# Side-chain swaps in an antibody Fv against an MGMT family protein

Target, an MGMT family protein: MSDFAGRVYDLLLKVPEGKVTTYKVLAEMLGTKAYRAVGQVLKRNPDAPKVPCHRVVNSDGRLGGFMGERDGEAIEKKINLLRKEGVVVKDGQVMRFEKLLWKGEEKE

Starting Fv: VH: QVQLQQSGPELEKPGASVKISCKASGYTFTNSTMNWVKQSHGKSLEWIGLIYVGNGFTSYNQKFRGKATLTVDKSSSTAYMDLLSLTSEDSAVYFCARHEIGSFLKEYWGSGTPVTVSS VL: DIELTQSPAIMSASPGEKVTMTCSASSSVIIVHWYQQKSGTSPKRWIYDTSNLDSGVPGRFSGSGSGNSYSLTISSVEAEDDATYYCQQVLNQPITFGSGTKVEIK

The predicted pose of the binder on its target:
Amino acid sequence: MSDFAGRVYDLLLKVPEGKVTTYKVLAEMLGTKAYRAVGQVLKRNPDAPKVPCHRVVNSDGRLGGFMGERDGEAIEKKINLLRKEGVVVKDGQVMRFEKLLWKGEEKE
Amino acid sequence: QVQLQQSGPELEKPGASVKISCKASGYTFTNSTMNWVKQSHGKSLEWIGLIYVGNGFTSYNQKFRGKATLTVDKSSSTAYMDLLSLTSEDSAVYFCARHEIGSFLKEYWGSGTPVTVSS
Amino acid sequence: DIELTQSPAIMSASPGEKVTMTCSASSSVIIVHWYQQKSGTSPKRWIYDTSNLDSGVPGRFSGSGSGNSYSLTISSVEAEDDATYYCQQVLNQPITFGSGTKVEIK
Repeated sequence: MSDFAGRVYDLLLKVPEGKVTTYKVLAEMLGTKAYRAVGQVLKRNPDAPKVPCHRVVNSDGRLGGFMGERDGEAIEKKINLLRKEGVVVKDGQVMRFEKLLWKGEEKE
Repeated sequence: QVQLQQSGPELEKPGASVKISCKASGYTFTNSTMNWVKQSHGKSLEWIGLIYVGNGFTSYNQKFRGKATLTVDKSSSTAYMDLLSLTSEDSAVYFCARHEIGSFLKEYWGSGTPVTVSS
Repeated sequence: DIELTQSPAIMSASPGEKVTMTCSASSSVIIVHWYQQKSGTSPKRWIYDTSNLDSGVPGRFSGSGSGNSYSLTISSVEAEDDATYYCQQVLNQPITFGSGTKVEIK
């Protein structure tokens, strides 16, 4: 496991239940614009959902993939995990995205 | 725009402590990191650690744990670094550097605070 | 810690010459950043994510590399390029900087 992957997972563990974050926020908190590299690390997450990669969405609030897949079964699993945390997804879009977006601030 | 003003030069004796400040001026943003970097005379740069301004969470280079402590005062937009138990090996210039989350190209550096530890 | 070894440590060049410097990592990194530091000043980020020029950086600069090996090239040096250049990796803890390459323009 690369140190980069470990840093991504450690940062992701700080994203509160009921919040979402983005590939952009994670990458930029790590000092890079390598959003695709963050995506590859999330694809290989060995401990989902304990390491909550389901809380990572695109910068516009659309879901994107889950565990390297974009098929209906994988997406439905991501939606269900988010729904259990009080995050509503409609037509592939996180509802109230701007309010639920975590950018490294403290939980309120 | 954002400017980082660091406190002035320090001359200290071994065993003393020093507190270096880095004041941000301009529009206040909480979504940023403040990094601290050491540069010994004529040598490369060493990353000391960072603090997330919004929540005070810190990450340290293990080499500097117990030596450096990073804090932030949001009301004055000032970041601080305390250096403890100074030795001659702590003589260096110390920089603060601010990185904006969401505006990656906005990176700001302070001018540096020289610290000299005499015998 | 990931050690970044830069070569050469010091080089001289005349205006108009092509300059290439390298940054060798002790284990694979995904990207490096490059910083320029002029004497008596703070470092300034010059190239980010291996190959992207930061704001205001002249087009004569370029960066490349992958894995363990990265380079910065100045296609035709100018007097203002007299500085020390540092590579940096940020994706592995702790963040580390290279040993530096000092470029002296005659």

Numbering runs sequentially along each chain. Antibody residues are labelled heavy or light, and all others belong to the target. Every structure and effect on binding here is computed, not measured.

The site centres on the stretch from Glu28 to Lys33, where a helix runs into a loop. Heavy CDR3 lies along it, while light His33 and light Asp49 hydrogen-bond to its backbone. Light CDR3 meets Phe4 and Arg7 near the target's N terminus, and heavy CDR2 reaches Lys14 and the C-terminal tail.

## Heavy phenylalanine 104 to proline

Heavy Phe104, in CDR3, rests against Glu28, Gly31, Thr32 and Lys33. Predicted binding after the swap is worse than that of the starting design, which remains the running best. The mutant cannot be placed reliably. Proline may both remove contact surface and constrain the loop.

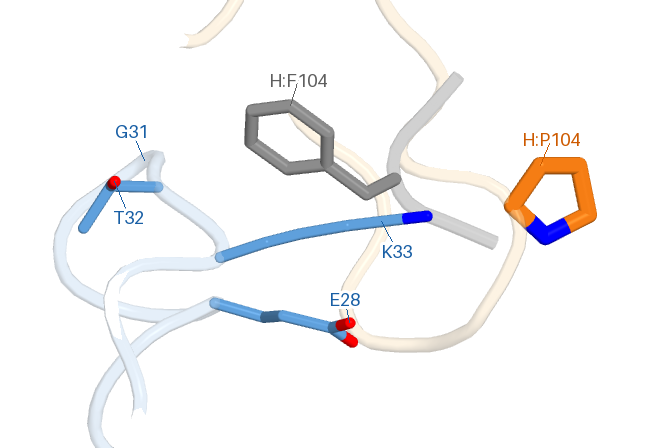
Heavy phenylalanine 104 to proline beside Glu28 and Lys33, with the old side chain gray, the new orange and target residues blue. In every panel, a dashed line is a polar contact in that particular model; only those that persist from model to model count as bonds in the text.

## Light glutamine 93 to leucine

Light Gln93, in CDR3, only grazes Asp3 and Arg7. With leucine, the mutant is predicted to rank far above the running best, and replaces it. Leucine packs against Ser2 and Arg7 and forms a backbone hydrogen bond with Ser2, while heavy CDR3 gains contacts with Lys24, Val25 and Glu28. A nonpolar side chain probably suits the aliphatic stem of Arg7 and helps seat the whole Fv.

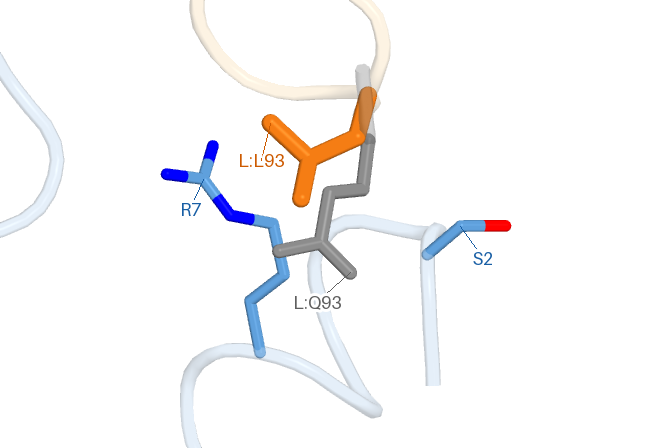
Light glutamine 93 to leucine, with Ser2 and Arg7.

## Heavy asparagine 55 to tyrosine

Heavy Asn55, in CDR2, hydrogen-bonds to the backbone of Gly104. Bearing tyrosine, the Fv is expected to bind with about unchanged strength, so asparagine stays. Tyrosine contacts Lys14, Trp102, Gly104 and Glu106, and its backbone bonds to Gly104. Heavy Ser103 loses its bond to Glu28, perhaps offsetting the gain.

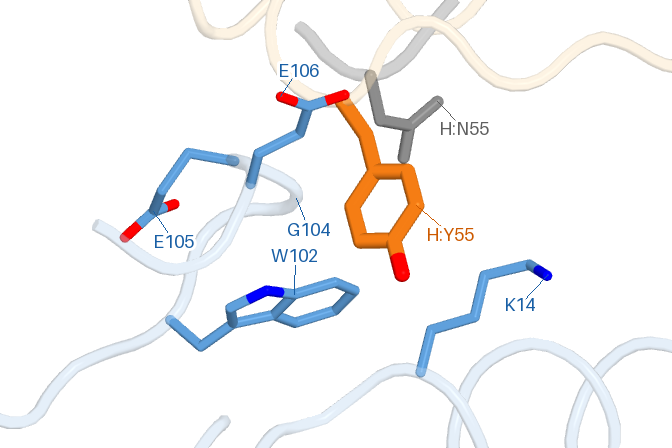
Heavy asparagine 55 to tyrosine, with Lys14, Trp102 and Gly104.

## Heavy glycine 54 to arginine, heavy phenylalanine 104 to tyrosine, light isoleucine 31 to valine

Heavy Gly54 skims the target's tail, heavy Phe104 covers the central stretch, and light Ile31 brushes Thr32. Predicted affinity comes out far behind the running best. Arginine and valine make little contact, and tyrosine keeps only the packing against Lys33. Several heavy CDR3 contacts shift, but no single swap can be blamed.

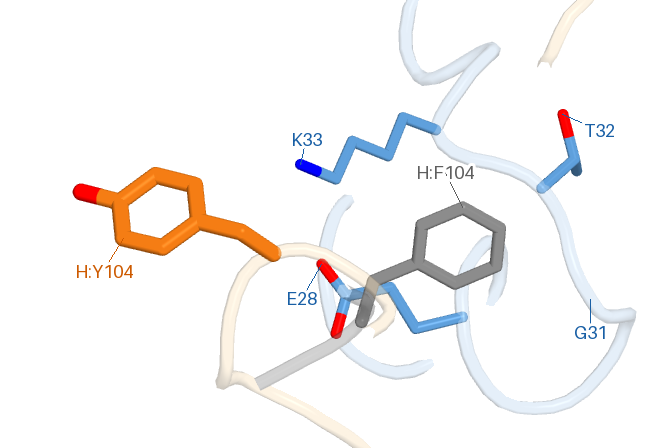
Heavy phenylalanine 104 to tyrosine, with Glu28 and Gly31 to Lys33.

## Light leucine 93 to glutamate

Light Leu93 lies against Ser2 and Arg7. The computed effect on affinity is detrimental. Glutamate keeps both contacts and adds a salt bridge to Arg7, but heavy CDR3 loses hydrogen bonds to Lys24 and Glu28. The ion pair may not repay the cost of stripping water from the carboxylate.

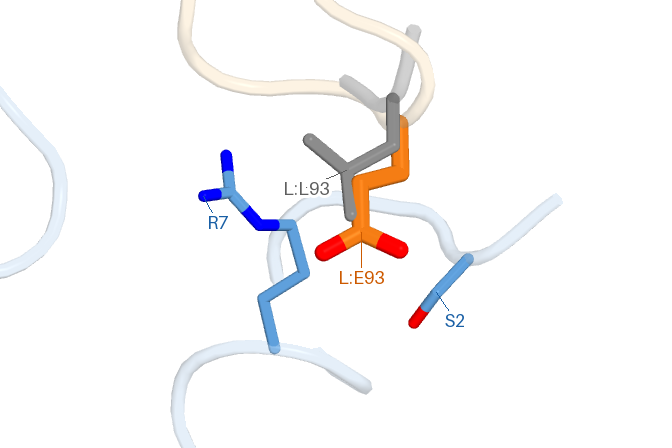
Light leucine 93 to glutamate, with Ser2 and Arg7.

## Heavy glycine 54 to proline

Heavy Gly54 makes only glancing contact with Gly104, Glu105 and Glu106. Under this swap, predicted affinity goes down sharply. Proline adds no packing, and heavy CDR3 loses contacts with Lys24 and Val25. Local contacts do not explain the drop; CDR2 may need a backbone shape that favors glycine.

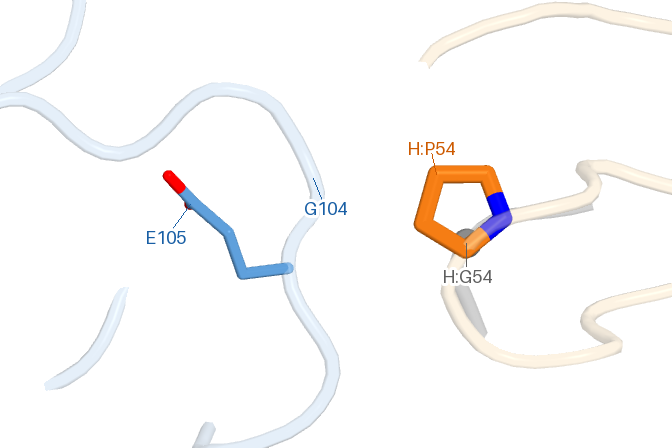
Heavy glycine 54 to proline, with Gly104 and Glu105.

## Heavy asparagine 55 to aspartate, heavy phenylalanine 104 to isoleucine, light aspartate 49 to glutamate

Heavy Asn55 bonds to Gly104, heavy Phe104 covers the central stretch, and light Asp49, in CDR2, bonds to Thr32 and Lys33. Modelled binding is far worse than that of the running best. No dependable complex emerges, so the three effects cannot be separated.

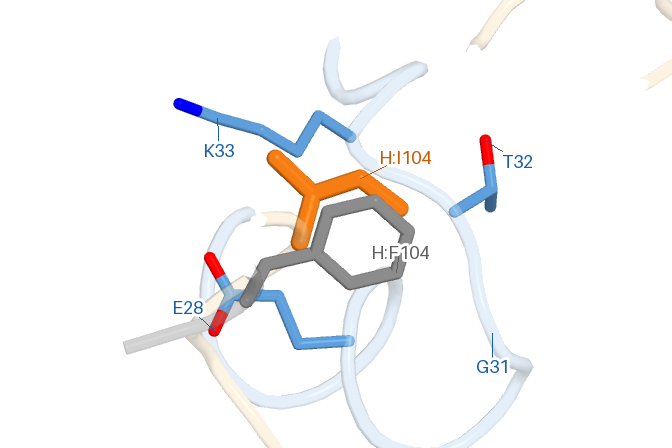
Heavy phenylalanine 104 to isoleucine, overlaid on the earlier pose near Glu28 and Lys33.

## Heavy glycine 54 to phenylalanine, heavy isoleucine 101 to valine, light asparagine 92 to glutamine

Heavy Gly54 borders the tail, heavy Ile101 rests on Val25 and Met29, and light Asn92 bonds to the Phe4 backbone. The mutant is predicted to rank far below the running best. Its placement is uncertain, leaving a strained CDR2, reduced nonpolar packing and a displaced amide as possible causes.

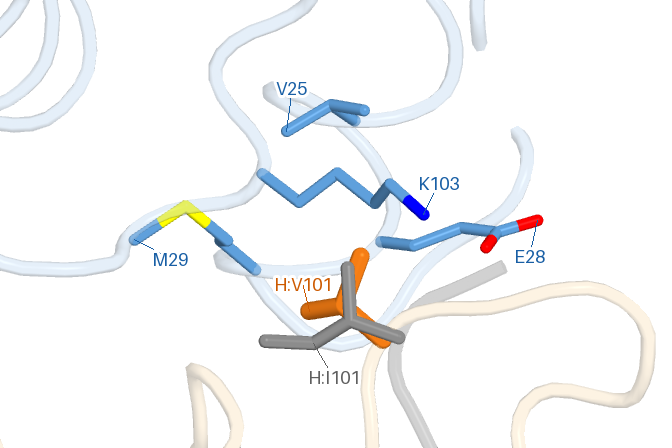
Heavy isoleucine 101 to valine, with Val25, Glu28 and Met29.

## Heavy threonine 33 to isoleucine, light leucine 91 to phenylalanine, light leucine 93 to valine

Heavy Thr33, in CDR1, hardly reaches Met29. Light Leu91 contacts Phe4, Arg7 and Thr32, and light Leu93 contacts Ser2 and Arg7. Bearing these swaps, the Fv is expected to bind less strongly. Isoleucine now packs against Met29, phenylalanine holds Phe4 but leaves Thr32, and valine keeps leucine's partners. Lost hydrogen bonds from heavy Ser103 and light Asn92 may outweigh the added packing.

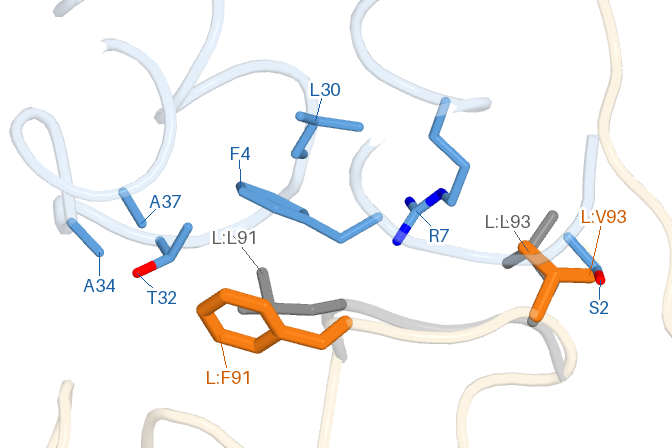
Light leucine 91 to phenylalanine and light leucine 93 to valine, with Ser2, Phe4, Arg7 and Thr32.

## Heavy glycine 102 to tyrosine

The backbone of heavy Gly102, in CDR3, bonds to Lys24 and Glu28. The mutant's computed affinity comes out behind the running best. Tyrosine touches Lys24, Val25, Leu101 and Lys103, but the hydrogen bond to Lys24 disappears. Its bulk may hinder the backbone's close approach.

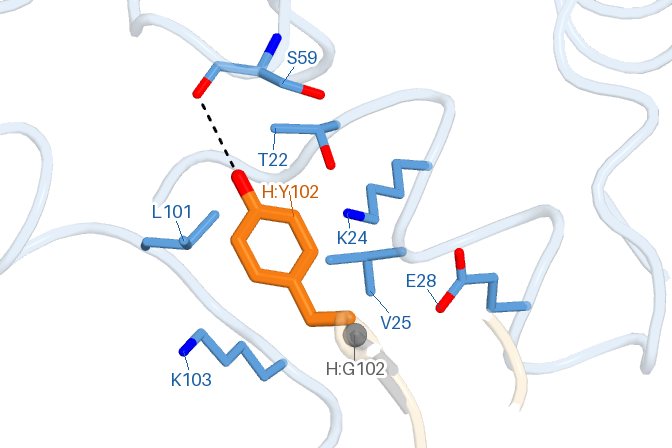
Heavy glycine 102 to tyrosine, with Lys24, Val25, Glu28, Leu101 and Lys103.

## Heavy glycine 54 to serine, heavy phenylalanine 104 to tryptophan, light isoleucine 31 to valine

Heavy Phe104 spans Glu28 to Lys33, whereas heavy Gly54 and light Ile31 scarcely meet the target. The predicted effect on affinity is strongly detrimental. Tryptophan keeps the old ring's partners and the other two remain marginal, but heavy CDR3 loses contacts with Lys24 and Val25. The same losses accompany proline at heavy 54, which casts suspicion on removing glycine.

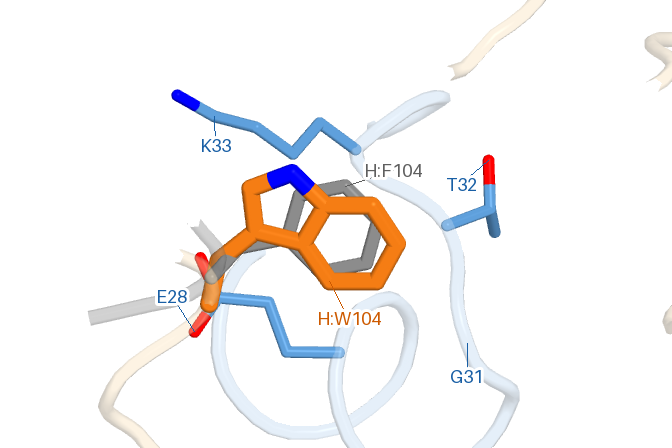
Heavy phenylalanine 104 to tryptophan, with Glu28 and Gly31 to Lys33.

## Heavy phenylalanine 104 to isoleucine

This swap alone replaces the ring lying against Glu28, Gly31, Thr32 and Lys33. Predicted affinity goes down steeply, and no reliable binding geometry is found. A β-branched side chain may fit this loop poorly; hydrophobicity alone seems insufficient.

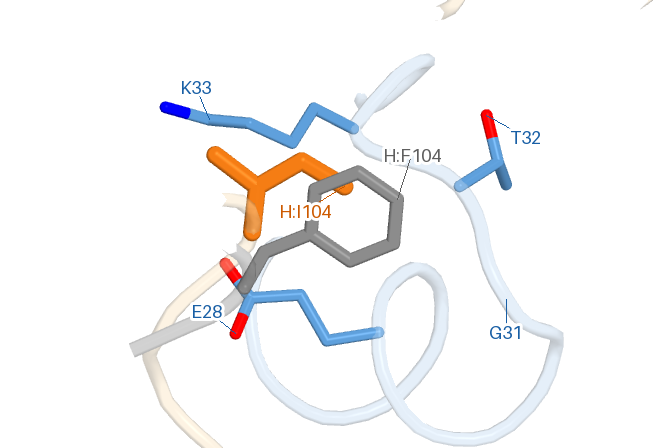
Heavy phenylalanine 104 to isoleucine, overlaid on the earlier pose with Glu28 and Gly31 to Lys33.

## Heavy leucine 50 to phenylalanine

Heavy Leu50, in CDR2, just reaches Arg7. Computed binding after the swap is far worse than that of the running best. The ring gains no contact, while heavy CDR3 loses interactions with Lys24, Val25 and Glu28. The extra bulk may act indirectly by displacing that loop.

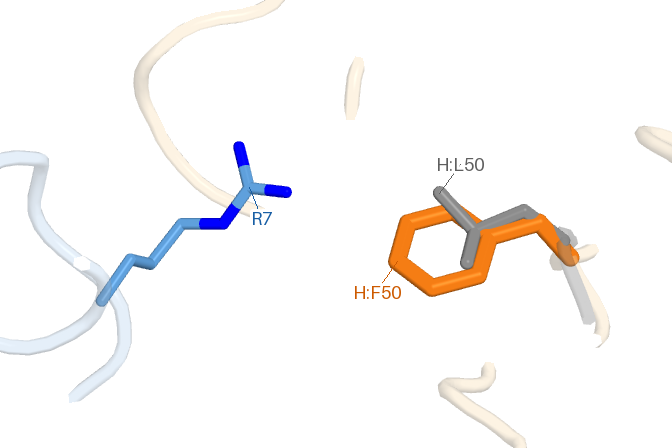
Heavy leucine 50 to phenylalanine, with Arg7.

## Heavy asparagine 31 to tyrosine, heavy phenylalanine 104 to aspartate, light leucine 91 to isoleucine

Heavy Asn31, in CDR1, grazes Lys103, heavy Phe104 covers the central stretch, and light Leu91 packs against Phe4 and Thr32. The mutant is predicted to rank above the running best, and all three swaps carry forward.

Tyrosine lies against Lys103 and Glu105, and isoleucine retains Phe4. Aspartate forms salt bridges with Lys24 and Lys33 despite the nearby negative charge of Glu28, while heavy Leu105 takes up packing against Glu28 and Gly31. Charge pairing, with a neighbour filling in, plausibly makes the ring dispensable, although no swap's share is isolated.

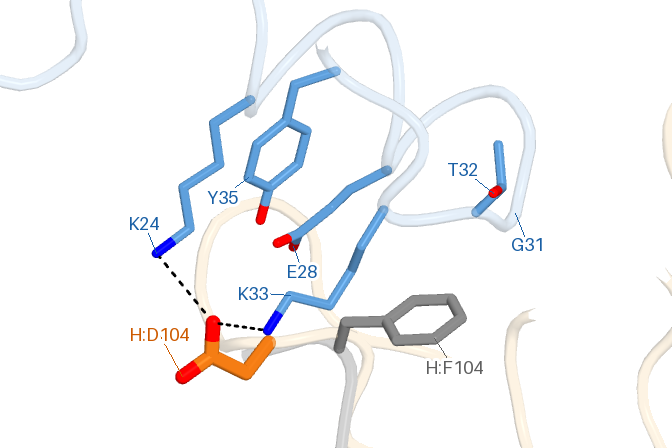
Heavy phenylalanine 104 to aspartate, with Lys24, Glu28 and Lys33.

## Heavy asparagine 55 to leucine

Heavy Asn55 now bonds to Gly104 through both side chain and backbone. Bearing leucine, the Fv is expected to bind more strongly and becomes the running best. Leucine keeps the backbone bond and nestles against Lys14, Trp102 and Gly104. Tyrosine reaches these residues without benefit, so leucine's smaller size may fit better, though the two swaps have different backgrounds.

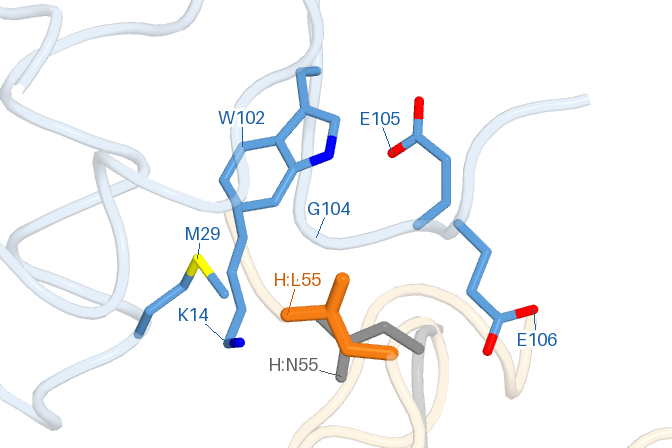
Heavy asparagine 55 to leucine, with Lys14, Trp102 and Gly104.

## Heavy leucine 55 to asparagine, heavy aspartate 104 to phenylalanine, light leucine 93 to glutamine

These swaps restore three starting residues. Heavy Leu55 contacts Lys14 and the tail, heavy Asp104 pairs with Lys24 and Lys33, and light Leu93 holds Ser2 and Arg7. Predicted affinity comes out far behind the running best. The complex cannot be modelled with confidence, presumably because three separate anchors weaken together.

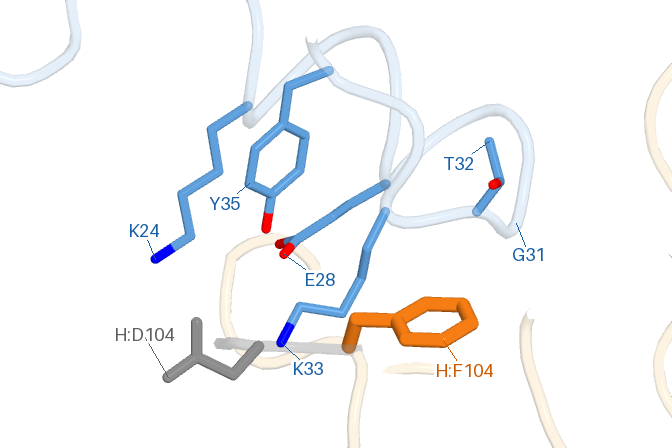
Heavy aspartate 104 to phenylalanine, with Lys24, Glu28 and Lys33.

## The final design and what the target favors

The best design overall: VH: QVQLQQSGPELEKPGASVKISCKASGYTFTYSTMNWVKQSHGKSLEWIGLIYVGLGFTSYNQKFRGKATLTVDKSSSTAYMDLLSLTSEDSAVYFCARHEIGSDLKEYWGSGTPVTVSS VL: DIELTQSPAIMSASPGEKVTMTCSASSSVIIVHWYQQKSGTSPKRWIYDTSNLDSGVPGRFSGSGSGNSYSLTISSVEAEDDATYYCQQVINLPITFGSGTKVEIK

It carries heavy Tyr31, heavy Leu55, heavy Asp104, light Ile91 and light Leu93. Its interface is confidently modelled, and its predicted binding is far better than that of the starting Fv.

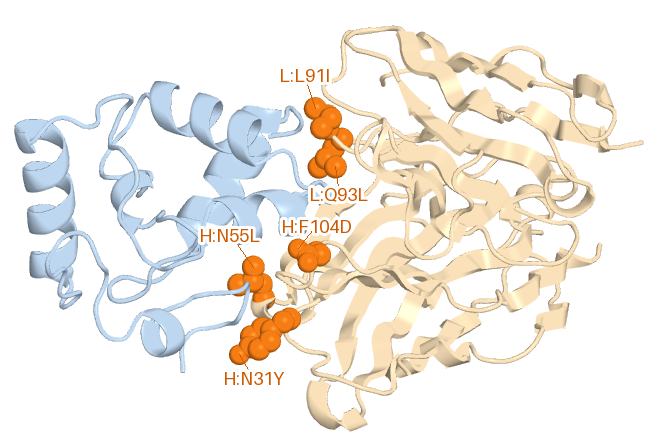
The final complex, with the target pale blue, the binder pale orange and changed side chains as orange spheres.

The predictions favor leucine on both flanks of the site: at light 93 against Ser2 and Arg7, and at heavy 55 against Lys14 and Trp102. Single swaps support both. They also favor an acid at heavy 104 between Lys24 and Lys33, an aromatic ring at heavy 31 and isoleucine at light 91, though only as a set.

In the centre, the favored design keeps nonpolar heavy Ile101 on Val25 and Met29, heavy Leu105 along the target loop, heavy CDR3 backbone bonds to Glu28, and light Asp49 bonded to Thr32 and Lys33.

The predictions disfavor replacing glycine at heavy 54, placing a ring at heavy 50 or heavy 102, proline or isoleucine at heavy 104, and glutamate or glutamine at light 93. An added contact appears most useful when heavy CDR3 stays seated against the helix.